Mutating a minibinder against the phospholipid-binding lipoprotein MlaA

The target was MlaA from Novispirillaceae, possibly just one domain of it: MIRFVSSRRAARKSSRVLWGALKASVAAGALAVMLLGMSPQAAVAGEEGASKGESTGTFSDNDPLEPLNRTIYGVNYVVDHTLLRPLAYAYRDGTPDYLQSRVSNVLRNLKAPVVLANDSLQGEWVRAGDTGMRFLINSTIGLLGVFDVATDWGYPYHNEDFGQTMAVAGLGEGPYLVLPLLGPSNARDAVGSAVDWFVDPMRMYDATRNPSWAPEADYARMGATALNMRKDYLDTIDELEKQSLDTYVSMRSAYRQIRVREISNSETVAPTVNGSEFDTPKN

The starting binder had 63 residues: STEEIQLKIMALTLEWGNDPDADTDELVELYKKVKDDPNFSEIFKFGFMMVYAVIKMQEAFEQ

Structure prediction before any mutation:
């Protein structure tokens, strides 16, 4: 009796921490989306009242919150260039490539349940099966994801997030947003990130069991994820900053182009005739 | 009046995100009122739906 009551209280405490974190993240994303929903209404009213006037073309950039976004971008820039960028260079240049691959494989495996959920929500059952098999194989034979055995066994990697799921359902990207410490985004993708956070079973486990290593593991996972992502874009971002007159605008444009490719789930949106034309052209 | 309701929803959402014990009854009632109202943009309704979904998921989890 006493042990069951104590376990239930511990589970309630862990659940409350998880729900608190989820609620804060979703509230931030929802507020951003709600602000965007108010902006189109205000913009429509403004256009009607100033159809011949001095209305700006800010809607063509889809960045009605540009002053706020530039402020957040400036804060992110300082944090990145004083901390994240130096660490990412040290990681990329100071470690063997095979170690970096092992870290990437573990991070992909930890994300697999989230990817599986998004594959299923998009109705992509073949990709869902691949993700499920990848998680099963790499978690066991691959030593908790350290080795990507599943790719060698014919189960290719796919990455999906809830922002992509909403895009497939027909939801537009909405206004551009720069998230604190997370960087370029938009209304749809910010909401998608919050949803993906909630779906993550590792965070649900940490909240319910509250193991002594959970905070350290969460920081390690977040840190490894940030470094792994930043190292992949070191040269790209450096070159973009070197060539750009306005780095903020360049980053906004680059984010949109990357997301269009990621949402298409293919190397091209350009027409492939009936999808089977690669096999043998009939000329 | 539409802007007043929108600002109220946003204020309640902010409180909800910052207070683990925030009362959700008013948010739930406002969502029922707003979801079918054509005066609100679909983007705003989507943002509000995110909050509503988490509230209902938490209720289901805690039953």

The site centered on a largely hydrophobic helical stretch of the target, from about W19 to M38. Binder helices 1 and 3 lay along it, and helix 3 also reached target V191. All structures and binding effects here are computed estimates that would need checking by experiment. Each variant was made from the parent sequence, meaning the best design up to that point.

Variant 1 combined S41N and M57Q. Binder S41, in a loop, had hydrogen-bonded to the backbone of target G37, and M57 in helix 3 had rested on target W19. Predicted affinity turned out about unchanged, so the parent stayed. N41 touched target G37 and A43 without the hydrogen bond, and Q57 met target F162 and M166. The new contacts may simply have offset the lost ones.

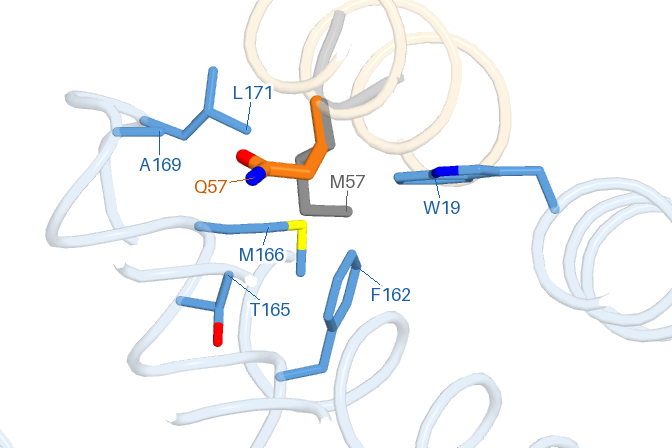
M57Q near target W19, F162 and M166, with the old side chain gray, the new one orange and target residues blue. Each close-up shows one of several predicted models, with close polar atoms joined by dashes; some don't hold up in repeat predictions, and the text doesn't count them.

Variant 2 carried F40V and F46Y. Binder loop residue F40 had made no consistent target contact, while F46 in helix 3 had touched target V191. This binder was predicted to attach about as firmly as the parent, and was not kept. V40 also lacked a steady contact, and Y46 lay against target G174 and P175, suggesting that an aromatic ring could settle in more than one place there.

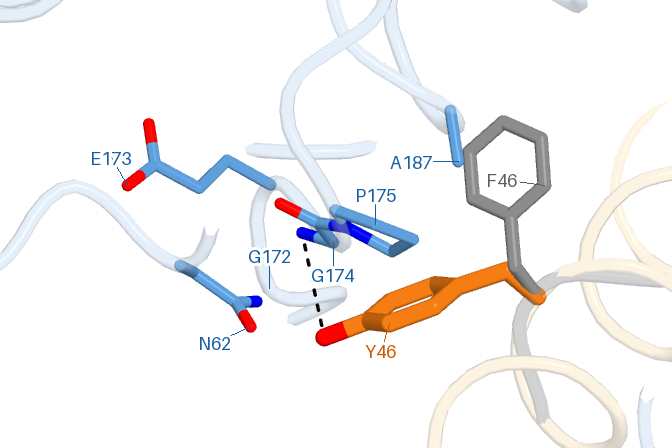
F46Y beside target G172, E173, G174 and P175.

Variant 3 paired S41N with M57S, again replacing the binder's contacts with target G37 and W19. The pair was computed to be roughly binding-neutral, and the parent stayed. The binder shifted, with N41 against target G37 and S57 against target W19. Apparently neither the hydrogen bond nor the long methionine was essential in this parent.

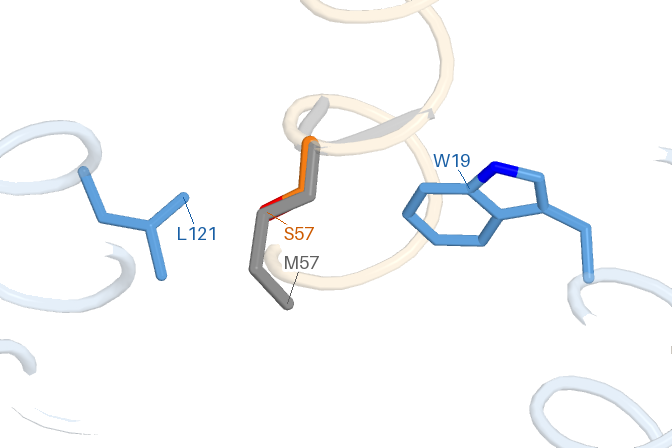
M57S with target W19 and L121.

Variant 4 introduced G17L and M50W. Binder G17 in helix 1 had grazed target K23, A24 and A27, and M50 in helix 3 had sat against target G29, A30 and V191. The predicted effect was to weaken binding greatly, and both mutations were dropped. The binder could not be placed reliably. Both added bulk facing the target helix, so crowding was plausible, though neither could be blamed alone.

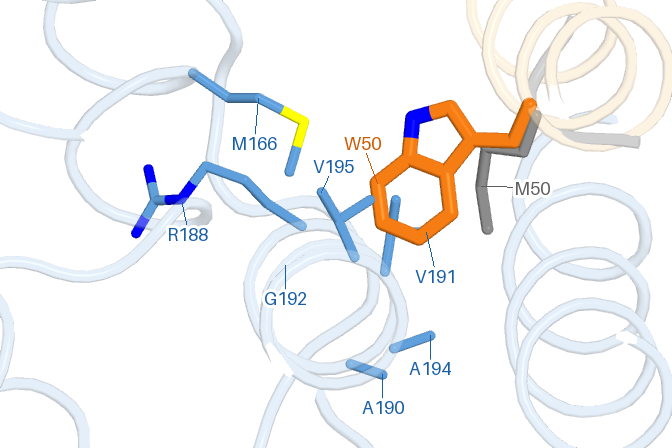
M50W near target M166, R188 and V191.

Variant 5 made W16D and S41L. Binder W16 in helix 1 had covered target K23, V26 and A27, and S41 had bonded to the target G37 backbone. This binder was predicted to grip far worse and was discarded. No dependable binding geometry emerged. Trading a broad ring for a small charged group probably removed useful packing, but S41L may have contributed.

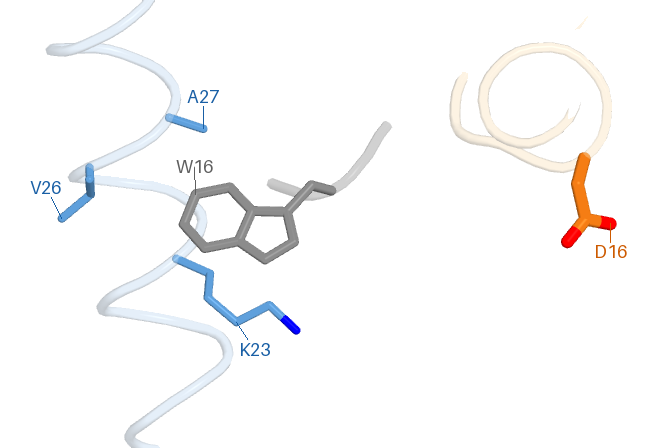
W16D with target K23, V26 and A27.

Variant 6 changed helix 1 with I9N and M10V. Binder I9 had touched target M34, and M10 had reached target L31, M34 and L35. The variant was expected to bind far less tightly, so the parent remained. Its position on the target was uncertain. A polar asparagine and a short valine likely covered this greasy patch poorly, and both are weaker helix formers than the residues they replaced.

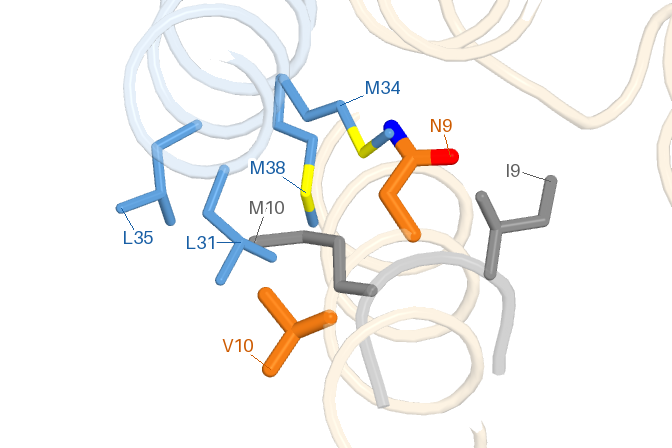
I9N and M10V near target L31, M34, L35 and M38.

Variant 7 joined L14E to S41T. Binder L14 in helix 1 had leaned on target L31, and S41 had bonded to target G37. Modelled affinity came out about the same, and neither mutation was carried forward. In a shifted pose, E14 only brushed target L31, while T41, which also has a hydroxyl, kept the backbone hydrogen bond. Position 14 seemed peripheral enough to accept a charge.

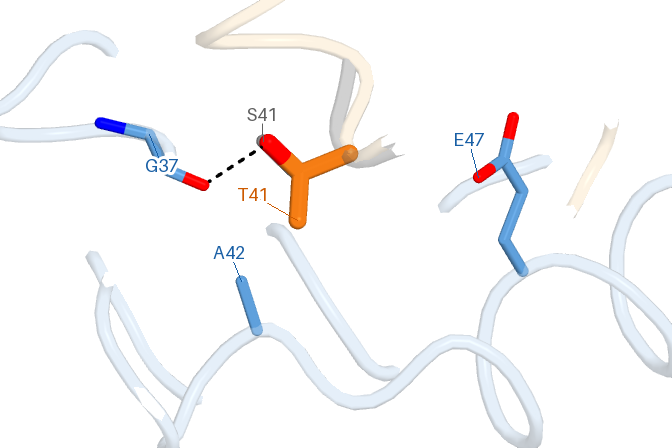
S41T with target G37, A42 and E47.

Variant 8 was F44W alone, at a helix 3 position that had contacted target M34, G37 and M38. The binder was predicted to attach with about equal firmness, leaving the parent in place. W44 kept the same partners. Binder S41 and I43 picked up target A43 and A42, respectively, while binder I9 and T13 lost target M34, so the larger ring appeared to redistribute packing without improving it.

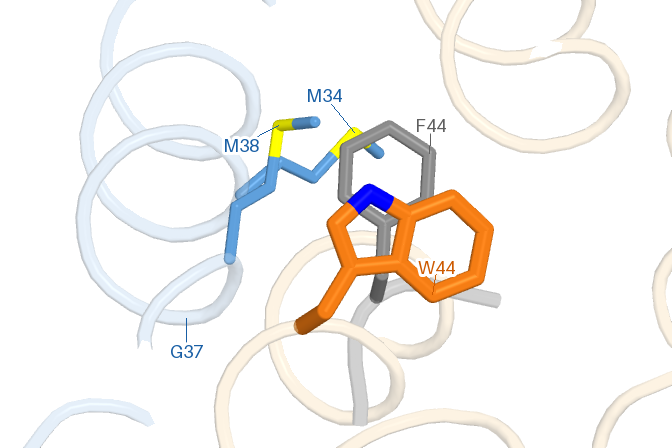
F44W against target M34, G37 and M38.

Variant 9 put L14Y and G17F into helix 1. Binder L14 had contacted target L31, and G17 had skimmed target K23, A24 and A27. The pair was a large predicted loss for binding and was rejected. There was no trustworthy pose to inspect. Since position 14 had tolerated glutamate, and variant 4 had also enlarged position 17, suspicion fell on bulk at 17, though this pair did not isolate it.

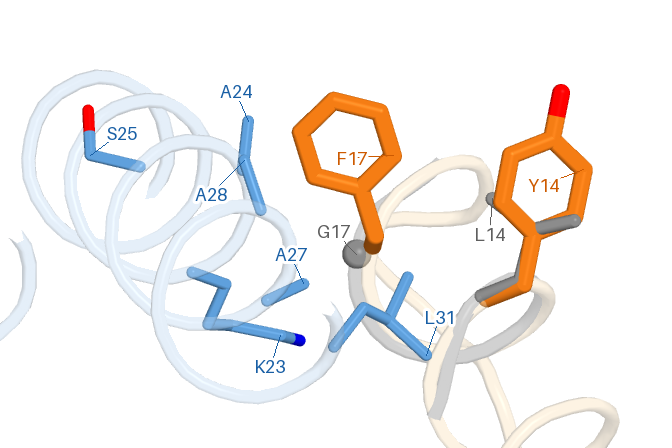
L14Y and G17F near target K23, A24, A27 and L31.

Variant 10 put M49Q and F61H into helix 3. Binder M49 had lacked a steady target contact, and F61 had rested on target W19. The computed effect was to strengthen binding, and this became the parent sequence. Q49 reached target L171, while H61 kept target W19, added L121 and hydrogen-bonded to the S120 backbone. The pose shifted too, bringing binder F46 onto target G172, E173 and G174. Histidine's ability to pack as a ring while hydrogen-bonding may have helped, but the credit belonged to the pair.

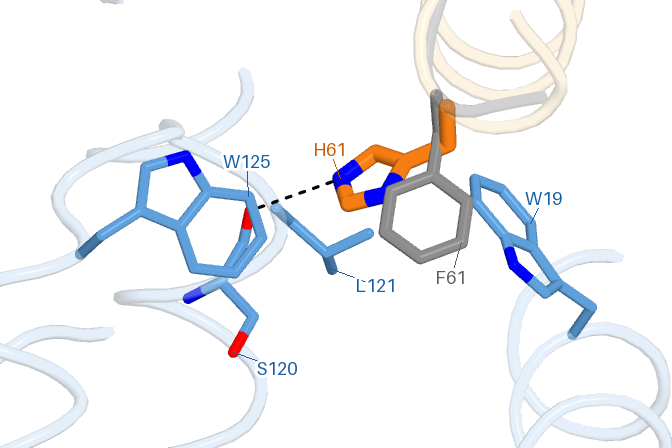
F61H with target W19, S120, L121 and W125.

Variant 11 added G17A to the new parent, where binder G17 had lightly touched target G20, K23, A24 and A27. This binder was predicted to grip worse, so glycine stayed. A17 still only grazed the target. Binder W16 gained a backbone hydrogen bond to target K23 but lost V26, and binder M10 and L14 lost target M38 and L31, respectively. Even a methyl group seemed to disturb the close fit of the helices, consistent with the leucine and phenylalanine variants.

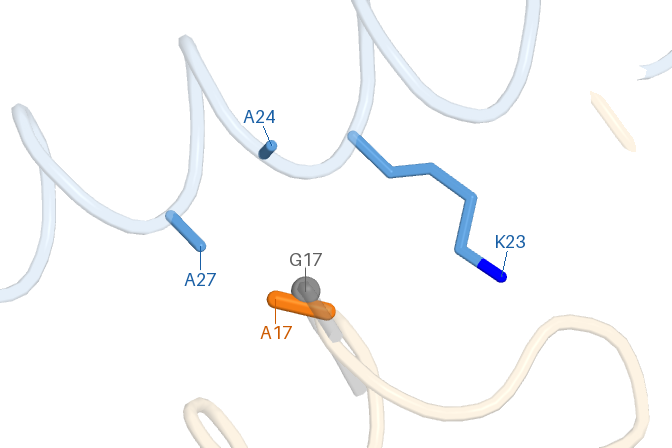
G17A facing target K23, A24 and A27.

Variant 12 carried W16M and M57A. Binder W16 had covered target K23, V26 and A27, and in this parent M57 had lain against target F162, T165 and A169. The variant was expected to bind less tightly and was set aside. M16 missed target V26, A57 touched target W19 instead of the former partners, and binder F48 lost target M34. New contacts elsewhere, including a hydrogen bond from binder Q58 to target K23, apparently did not make up for shrinking two hydrophobic side chains.

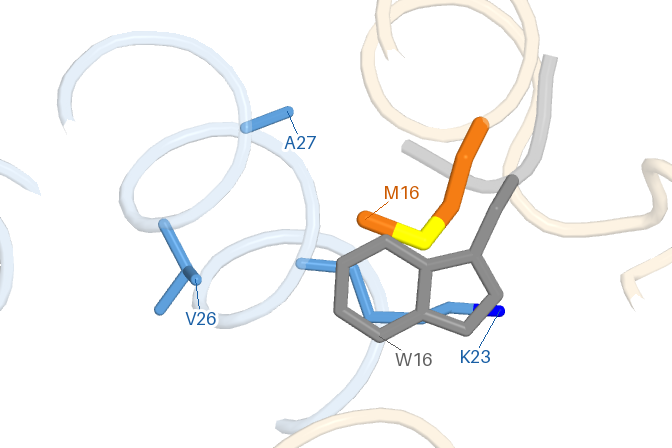
W16M with target K23, V26 and A27.

Variant 13 combined L14M and G47I. Binder L14 had touched target L31, and G47 in helix 3 had just brushed target A30, V33 and M34. Predicted affinity turned out far lower, and the parent stayed. M14 kept its partner and I47 pressed on the residues glycine had brushed, but binder Q6 and M10 lost target M38, and binder I9 lost target M34. Given the earlier tolerance at 14, the likelier cause was isoleucine wedging the helices apart.

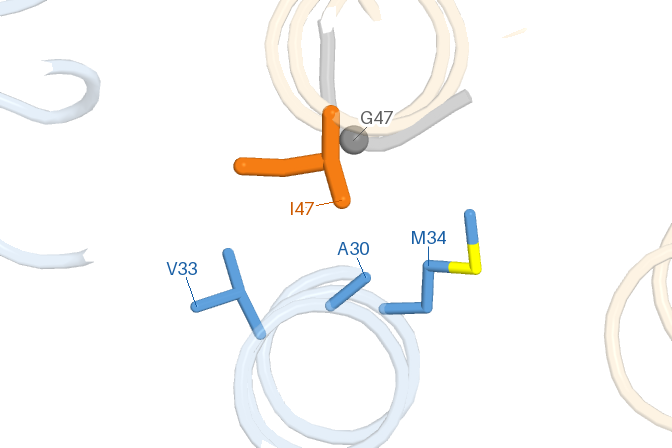
G47I facing target A30, V33 and M34.

Variant 14 made I9V and F46M. Binder I9 had contacted target M34, while F46 had spread across target L171 through G174, plus A187 and R188. This binder was predicted to attach much less firmly and was not kept. V9 still reached target M34, but M46 retained only target G174, A187 and R188, and binder M57 lost target F162. A flat ring probably covered that loop better than a flexible chain, although a cost from I9V could not be excluded.

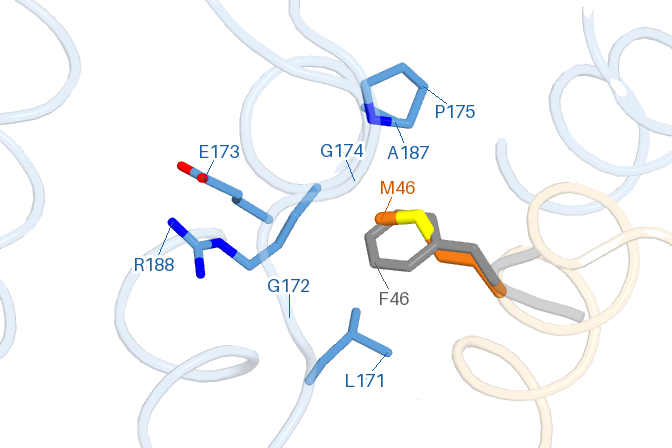
F46M beside target L171 through P175, A187 and R188.

Variant 15 was M50I alone. Binder M50 had sat among target A30, A187 and V191. The mutation was a predicted gain for binding and was kept. I50 held target A30 and V191 but gave up A187, while binder I43 gained target L65 and binder F46 gained target P175. The more compact hydrophobic side chain may have let its helix 3 neighbors settle closer.

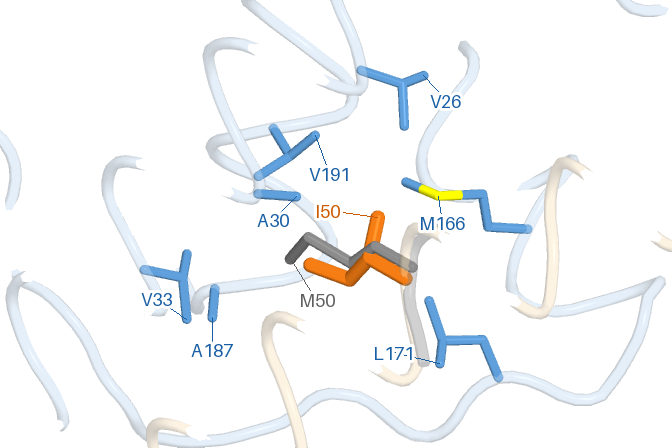
M50I among target A30, V33, A187 and V191.

The best design overall carried M49Q, M50I and F61H, and was predicted to bind far better than the start, with a confidently modelled interface: STEEIQLKIMALTLEWGNDPDADTDELVELYKKVKDDPNFSEIFKFGFQIVYAVIKMQEAHEQ

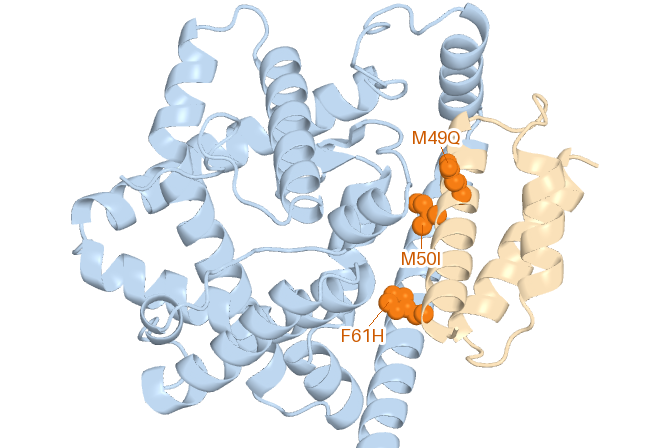
The final complex, with the target pale blue, the binder pale orange and the M49Q, M50I and F61H side chains as orange spheres.

For this target, the predictions favored a close hydrophobic fit along its W19 to M38 helix. Binder I9, M10, F44 and F48 supplied nonpolar packing around target M34, and the large ring of binder W16 covered target K23, V26 and A27. Helix 3 extended the interface best with an aromatic residue at 46 against the target's L171 to P175 loop, a compact isoleucine at 50, and glutamine at 49 together with histidine at 61. In the final model, that histidine hydrogen-bonded to the backbone of target L121.

The predictions also favored keeping glycine at binder position 17 and probably at 47, where the target helix passed close by. Binder positions 14, 40, 41, 44 and 57 accepted some substitutions in the starting design, without benefit. The things to avoid were added bulk at those glycines and, on the evidence of paired mutations only, smaller or polar residues at 9, 10 and 16, tryptophan at 50, and loss of the ring at 46.